An antibody Fv against a fungal sulfur carrier protein

The surface this antibody covers is a patch of beta strands and neighboring loops, where hydrophobic side chains lie among acidic ones. It belongs to the molybdopterin synthase sulfur carrier subunit from Agaricomycetes.

Target sequence: MSMSQIEVTVLYFAAASTAVGLTEERVALQPSFHLNALGDHLISLHPNCGLDKVLQSSQWSVDAEMVEDVDQVVLKGGEEIAIICPVSGG

Starting Fv: VH: QVQLVQSGAEVKKPGASVKVSCKASGYTDDVSIMHWVRQAPGQGLEWMGYIWTVIGHTKYAQNFQDRVTMTRDTSISTAYMELSRLRSDDTAVYYCARSVLSFTAPIPMSYWGQGTTVTVSS VL: DIVMSQSPSSLSASVGDRVTITCKSSQSVYDDIHNKNRLAWYQQKPGKSPKLLIYWASTRVSGVPDRFSGSGSGTDFTLTISSLQPEDFATYYCQQSYSLITFGQGTKLEIK

The predicted pose of the binder on its target:
């Protein structure tokens, strides 16, 4: 067993949920995965659904706490990551 | 001002189920978590689990995993906790409590319902 | 599960006293993703729902009197009431939210 993967749970809100067609997903990642790379990884898992555009304006939470700077976050496995999108205004 | 109003007291027999409701009013956030916490007579607080109210995702405390189901009805801003296979040591006050996800507000349980007394006796 | 142990289980004190309640976790509750200790303190008066006093170990909720303060890091945490008032008679609970949620067993504070 030379490779271990970590697993996180991704929660999709609003436009992110509409784009991927899911509200939650378990996602396998390489160990010590940087949160700033998760967006591109999710886009690769769900191509051609508009997730790339949705993620441009989304905010992130990890374990029910908002993340101010995604570049400072390294995932350990077992995290609950929420993709929080602004809703369209009228 | 957020208010959480819970359903009324219940008396149940061992082996039955109970379903407690918790209606939120005054403030509804797309990104909030409803917790359920119980307190047996003369005892401390025991966390049972939570539900992300918009999407329905749940996490349960291990000792309730096989007996608890948490759901919600977003159209009436109401969360539910159902505990099955009741036994006498499930006699407690059951609270709902809400966390609001915010950069500036606390994540811990900021708002609490009034509690629902559930009595399990033969 | 992370076990939260409070000390003492109960105490009696006089109005004006400085009171200290401790809470020890079985493992660190420091969240290096958010740079926060995921530790909260609640007050519960008889027949009432709990009330959040302090979160992130030391951040006081708006409206909570400044005689309440929290300190500590990692596994060892303290709630201090600097000058006890008659309305502070209650049971106090610590709570971690680093890995799921667990409460301490409570500390009952009686006013002489």
């Amino acid at each position: 067993m030379s490779m271990s993967q970590i697993e996180v749970t991704v929660l999709y809100f609003a436009a992110a949920s509409t784009a991927v067609g899911l509200t939650e997903e378990r996602v396998a990642l390489q160990p010590s995965f940087h949160l700033n790379a998760l967006g591109d990884h999710l886009i690769s898992l769900h191509p051609n659904c508009g997730l790339d555009k949705v993620l441009q304006s989304s905010q992130w939470s990890v374990d029910a706490e908002m993340v101010e700077d995604v570049d400072q976050v390294v995932l350990k496995g077992g995290e609950e990551i929420a993709i929080i999108c602004p809703v369209s205004g009228g | 001002q957020v208010q959480l109003v819970q359903s009324g007291a219940e008396v149940k027999k061992p082996g039955a189920s109970v379903k407690v409701s918790c209606k939120a009013s005054g403030y509804t956030d797309d990104v909030s978590i409803m917790h359920w916490v119980r307190q047996a007579p003369g005892q401390g607080l025991e966390w049972m689990g939570y539900i992300w109210t918009v999407i329905g995702h749940t996490k349960y405390a291990q000792n309730f995993q096989d007996r608890v189901t948490m759901t919600r009805d977003t159209s009436i801003s109401t969360a539910y906790m159902e505990l099955s296979r009741l036994r006498s040591d499930d006699t407690a006050v059951y609270y709902c409590a809400r966390s609001v996800l915010s950069f500036t507000a606390p994540i811990p349980m900021s708002y609490w319902g009034q509690g629902t007394t559930v009595t399990v006796s033969s | 599960d992370i076990v939260m142990s409070q000390s003492p289980s109960s105490l009696s004190a006089s109005v004006g006293d400085r009171v200290t309640i401790t809470c020890k976790s079985s493992q660190s509750v420091y969240d290096d993703i958010h740079n926060k200790n995921r530790l909260a303190w609640y007050q519960q008066k008889p027949g009432k729902s709990p009330k959040l006093l302090i979160y992130w170990a030391s951040t006081r909720v708006s409206g909570v009197p400044d005689r309440f303060s929290g300190s500590g890091s990692g596994t060892d945490f303290t709630l201090t009431i600097s000058s006890l008032q008659p309305e502070d008679f209650a049971t106090y609970y610590c709570q971690q939210s680093y890995s799921l949620i667990t409460f301490g067993q409570g500390t009952k504070l009686e006013i002489k």

Every structure and effect described here comes from a model's prediction of the interface, and none is measured. Antibody residues carry VH or VL and are numbered sequentially along each chain, while residues without a chain label are the target's. Each variant is built from and compared with the template, the best design so far.

The first swap is VH I107A, at a CDR-H3 isoleucine with no steady target contact. Predicted binding is stronger. The alanine only brushes Ala64 and Glu65, so the benefit may come from removing bulk beside that target loop. This variant becomes the template.

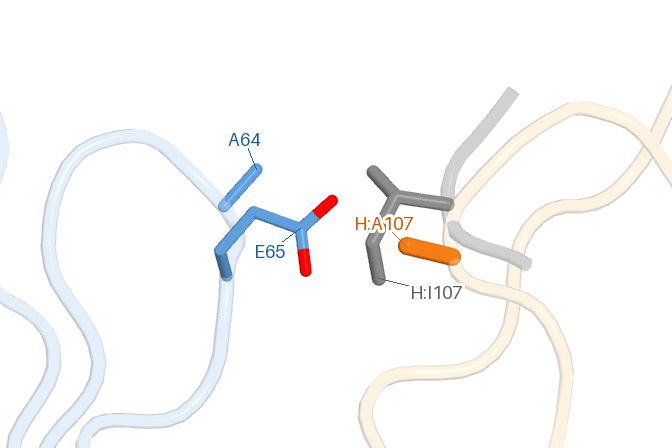
VH I107A near Ala64 and Glu65, with the old side chain gray, the new one orange and target residues blue. Each close-up shows one of several predicted models, with close polar atoms joined by dashes; the text counts only contacts that most of the models share.

In CDR-H2, VH H57F replaces a histidine that rests against Leu11 and Glu24 and hydrogen bonds to Glu24 and Glu80. Predicted affinity holds level, and the template stays. Phenylalanine lies against Thr9, Leu11, Glu24 and Glu80, and this broader packing may offset the lost bonds.

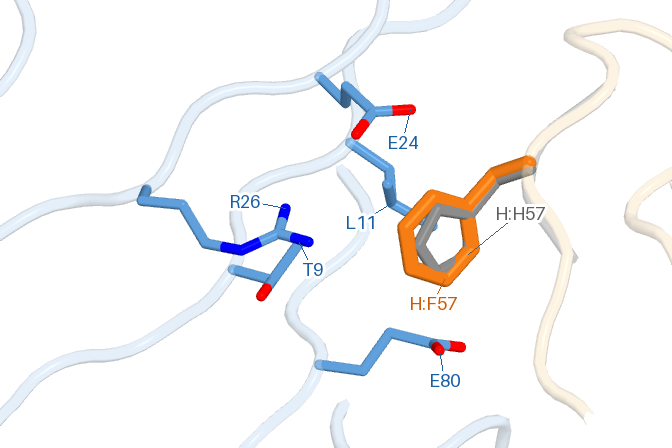
VH H57F with the target's Thr9, Leu11, Glu24 and Glu80.

VL R38H changes a CDR-L1 arginine that hydrogen bonds to the backbone of Val62 and Asp63 and leans on Asp63 and Glu65. The calculation disfavors it. Histidine keeps only the Glu65 contact, probably because it lacks arginine's reach and reliable positive charge beside this acidic loop.

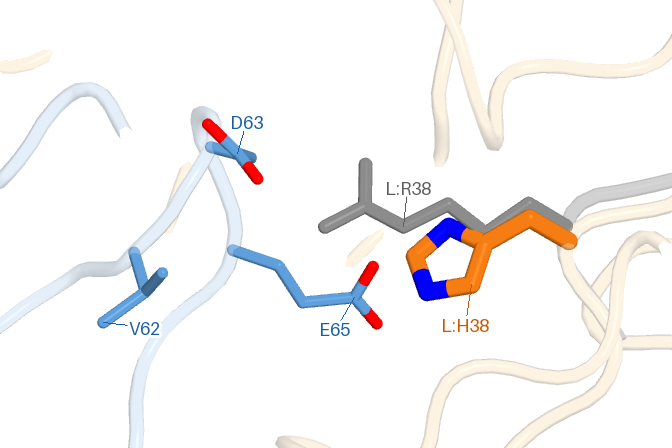
VL R38H beside the target's Val62, Asp63 and Glu65.

Nearby, VL H34Y replaces a histidine that bonds to the backbone of Val62 and Glu65 and touches both residues and Val67. Predicted affinity falls sharply. Tyrosine bonds to the backbone of Glu65 and Met66 instead. The salt bridge from VL Asp32 to Lys76 disappears, as do hydrogen bonds from VL Arg38 to Val62 and VL Trp56 to Glu65, suggesting that the larger ring displaces its neighbors.

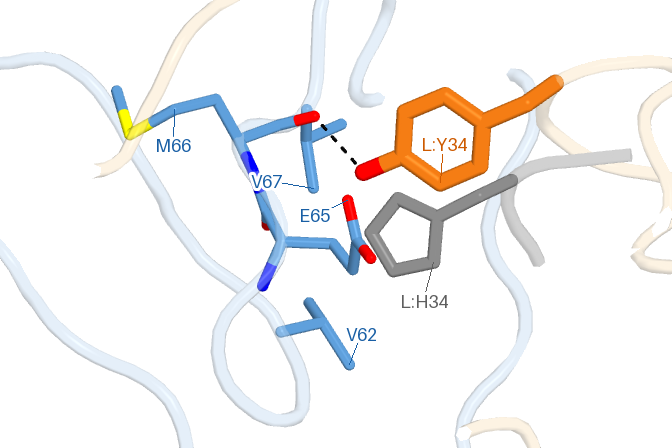
VL H34Y with the target's Val62, Glu65, Met66 and Val67.

VH W52G removes a CDR-H2 tryptophan that sits among Leu11, Phe13, Ala64, Glu80 and Ala82 and hydrogen bonds to Glu80. This variant is expected to be a much weaker binder. The model cannot place it reliably, so its contacts are unknown, but glycine has nothing with which to cover that largely hydrophobic patch.

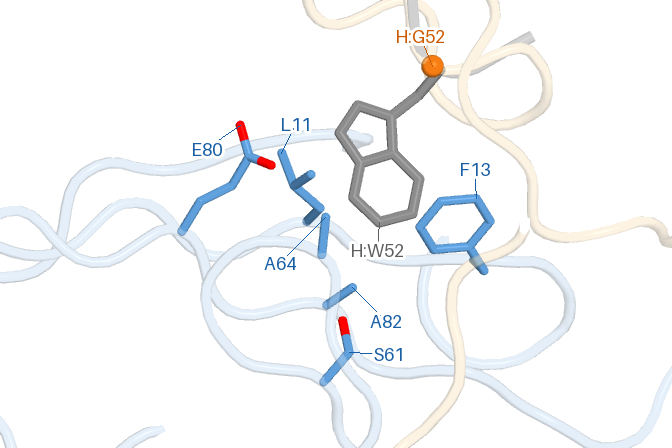
VH W52G laid onto the template's pose, near the target's Leu11, Phe13, Ala64, Glu80 and Ala82.

VH H57V returns to the histidine that meets Leu11, Glu24 and Glu80. Predicted binding is far weaker, and no trustworthy bound arrangement emerges. Since phenylalanine is tolerated, the position seems to need the reach of a flat ring, which short, branched valine lacks.

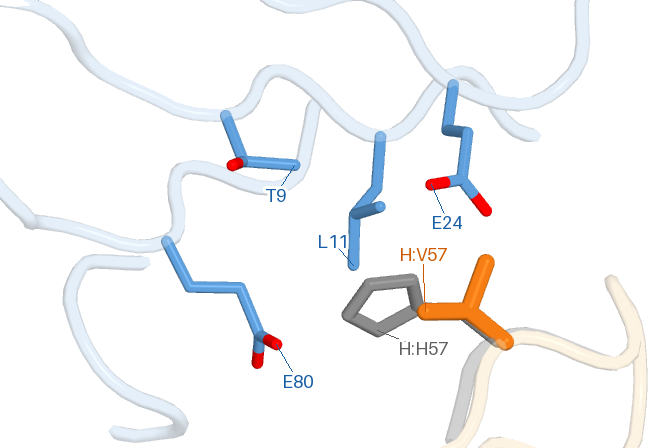
VH H57V laid onto the template's pose, near the target's Thr9, Leu11, Glu24 and Glu80.

In CDR-H3, VH L101V shortens a leucine touching Ala64, Met66 and Ile84. The predicted effect is positive, and the swap joins the template. Valine keeps Ala64 and Met66 but lets go of Ile84. A compact side chain may fit more easily, though the contacts alone do not explain the gain.

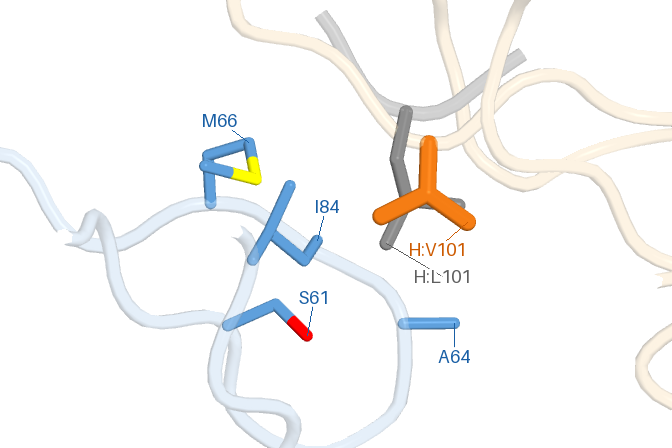
VH L101V with the target's Ser61, Ala64, Met66 and Ile84.

The next variant pairs VH V101F with VH F103V. The valine contacts Ala64 and Met66, and the phenylalanine lies along Gln59, Met66, Val67 and Glu68. The pair is strongly disfavored by the calculation. VH Phe101 adds contacts with Ser61, Glu65 and Ile84, while VH Val103 merely grazes Gln59. Crowding at one site, lost packing at the other, or both could be responsible.

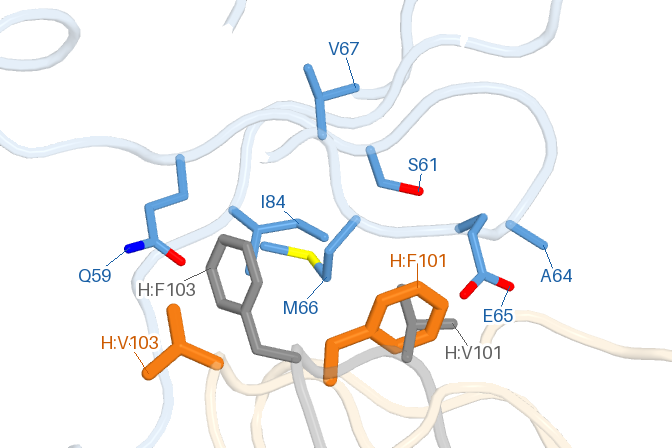
VH V101F and VH F103V with the target's Gln59, Ser61, Ala64, Met66 and Ile84.

VH A107S adds a hydroxyl to the alanine, which now rests against Glu65. The predicted effect is neutral, so alanine stays. Serine makes no lasting contact, consistent with small size mattering more here than any particular interaction.

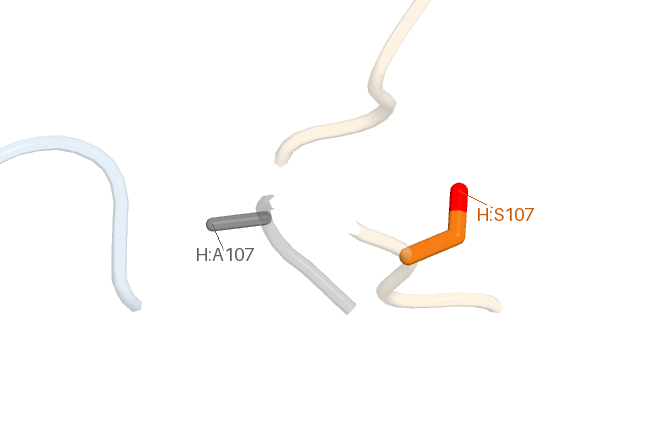
VH A107S, with the old binder laid onto the new pose and no target residue close enough to draw.

VH V54D and VH F103R together replace a CDR-H2 valine on Phe13 and the ring spanning Gln59 and Met66 through Glu68. Predicted binding is about the same, and neither is kept. Aspartate still touches Phe13, while arginine lies on Met66 and bonds to the Val67 backbone. That bond and new contacts elsewhere, including VH Asp29 with Val87, may compensate for the missing ring.

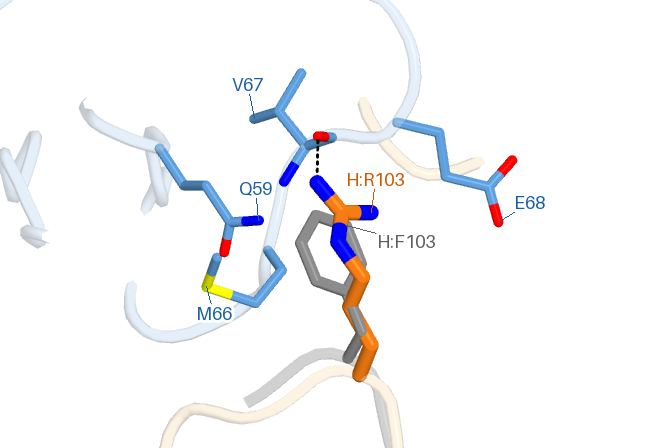
VH F103R with the target's Gln59, Met66, Val67 and Glu68.

VH V54E changes the same valine on Phe13, this time alongside VH S99Q, at a CDR-H3 serine with no stable contact. Predicted affinity rises, and both swaps enter the template. Glutamate maintains the Phe13 contact, and the longer glutamine reaches the Ala64 backbone with a hydrogen bond. Either swap or both could supply the gain.

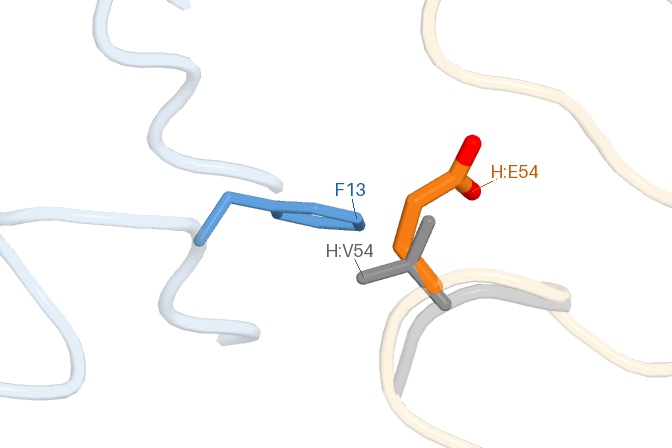
VH V54E beside the target's Phe13.

In CDR-L3, VL Y98D replaces a tyrosine that has no consistent contact with the target. The calculation shows no real preference, so tyrosine remains. Aspartate does not engage the target either, which may explain the tolerance, although VL Arg38 loses its bond to Val62 and its packing against Asp63.

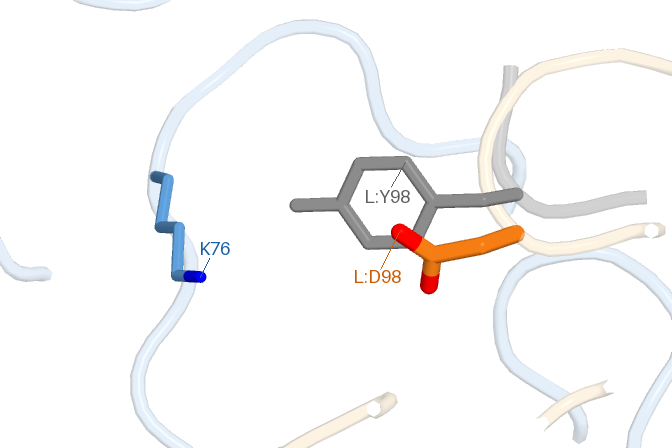
VL Y98D with the target's Lys76.

VH S102R lengthens a CDR-H3 serine that just skims Met66. Predicted affinity is essentially unchanged, and so is the template. Arginine bonds to the Cys85 backbone and touches Val87, while VL Trp56 loses contact with Glu65. The cost of ordering a flexible side chain may also offset the new interactions.

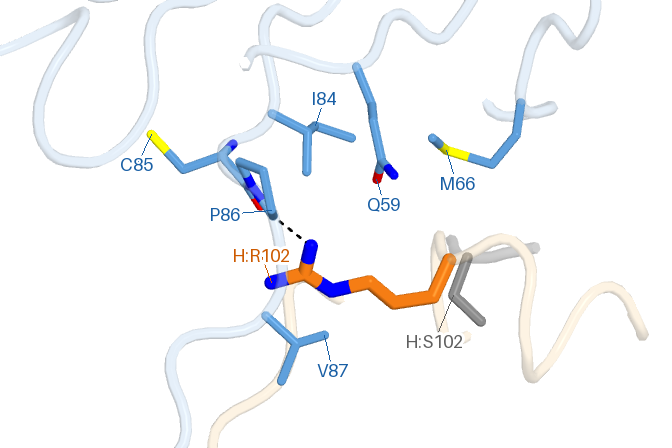
VH S102R with the target's Met66, Cys85 and Val87.

Another variant combines VH I55Y with VL R38H. The CDR-H2 isoleucine nestles against Leu11, Phe13 and Thr23, and the arginine holds Val62, Asp63 and Glu65. The predicted effect is strongly negative. Tyrosine shifts to Phe13 and Ala14, VH Val31 and VH Glu54 both lose Phe13, and histidine bonds only to Glu65. VL R38H is already disfavored alone on an earlier template, so the tyrosine's share is uncertain, though it may disturb the packing around Phe13.

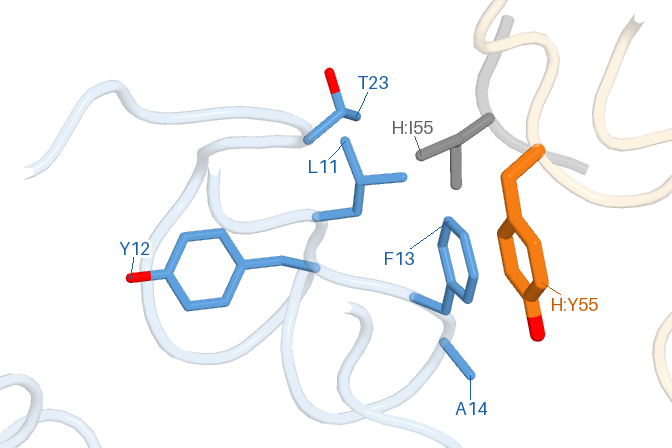
VH I55Y with the target's Leu11, Phe13, Ala14 and Thr23.

VH Y50G strips away a CDR-H2 tyrosine that hydrogen bonds to Glu80. Predicted binding hardly moves, and the swap is not adopted. Glycine makes no steady contact, but Glu80 still has VH Trp52 and VH His57 as partners, which may make the tyrosine dispensable.

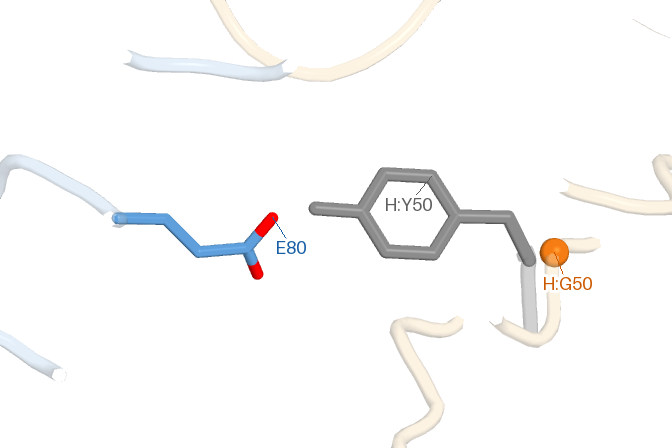
VH Y50G beside the target's Glu80.

VH Q99V replaces the glutamine bonded to the Ala64 backbone. The variant is expected to bind about as well, and glutamine stays. Valine has no persistent contact, so that bond appears unnecessary. The earlier paired gain may therefore come from VH Glu54, or from having something larger than serine at VH position 99.

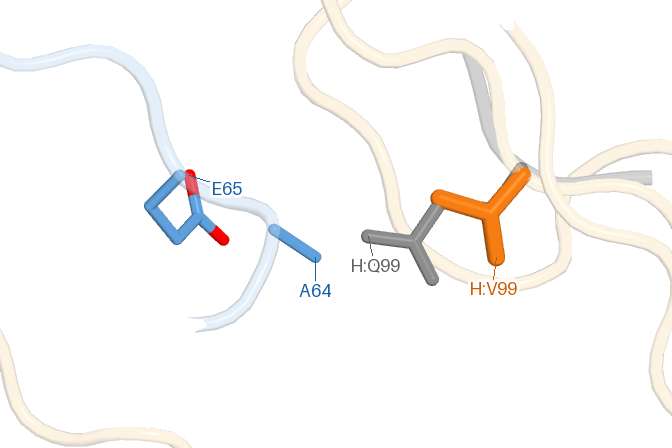
VH Q99V with the target's Ala64 and Glu65.

The best design overall carries VH V54E, S99Q, L101V and I107A, with VL unchanged. Its interface is modelled with confidence, and its predicted binding is far stronger than that of the starting Fv.

Final Fv: VH: QVQLVQSGAEVKKPGASVKVSCKASGYTDDVSIMHWVRQAPGQGLEWMGYIWTEIGHTKYAQNFQDRVTMTRDTSISTAYMELSRLRSDDTAVYYCARQVVSFTAPAPMSYWGQGTTVTVSS VL: DIVMSQSPSSLSASVGDRVTITCKSSQSVYDDIHNKNRLAWYQQKPGKSPKLLIYWASTRVSGVPDRFSGSGSGTDFTLTISSLQPEDFATYYCQQSYSLITFGQGTKLEIK

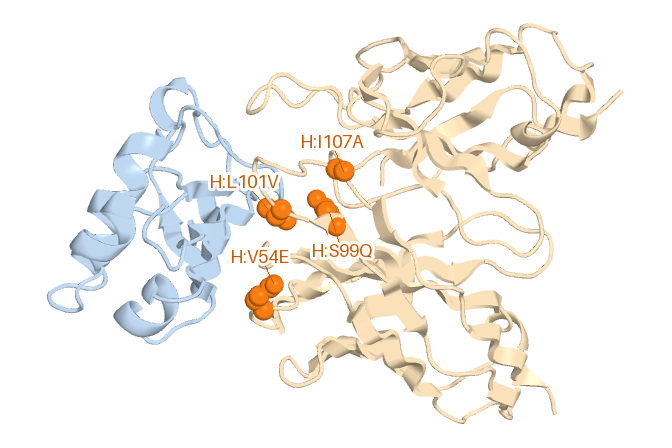
The whole final complex, with the target pale blue, the binder pale orange and side chains that differ from the start as orange spheres.

On this target's strands, the predictions favor a large aromatic over Leu11 and Phe13, supplied by VH Trp52, and a ring at VH position 57, either histidine or phenylalanine. Along the acidic loop from Asp63 to Glu65, they favor the backbone hydrogen bonding of VL His34 and the long, positive VL Arg38. In CDR-H3 they prefer compact residues, with valine at VH position 101 and alanine or serine at 107. VH Glu54 and VH Gln99 are favored as a pair. VH Ile55 and VH Phe103 are reasonable to keep, though the evidence comes only from paired swaps, one of which tolerates arginine in place of the phenylalanine.

The calculations argue against shrinking VH Trp52, VH His57 or VL Arg38, enlarging VL His34 to tyrosine, or moving the CDR-H3 ring from position 103 to 101. An extra hydrogen bond or contact does not by itself raise predicted affinity, and a side chain of the right size and shape appears to matter more.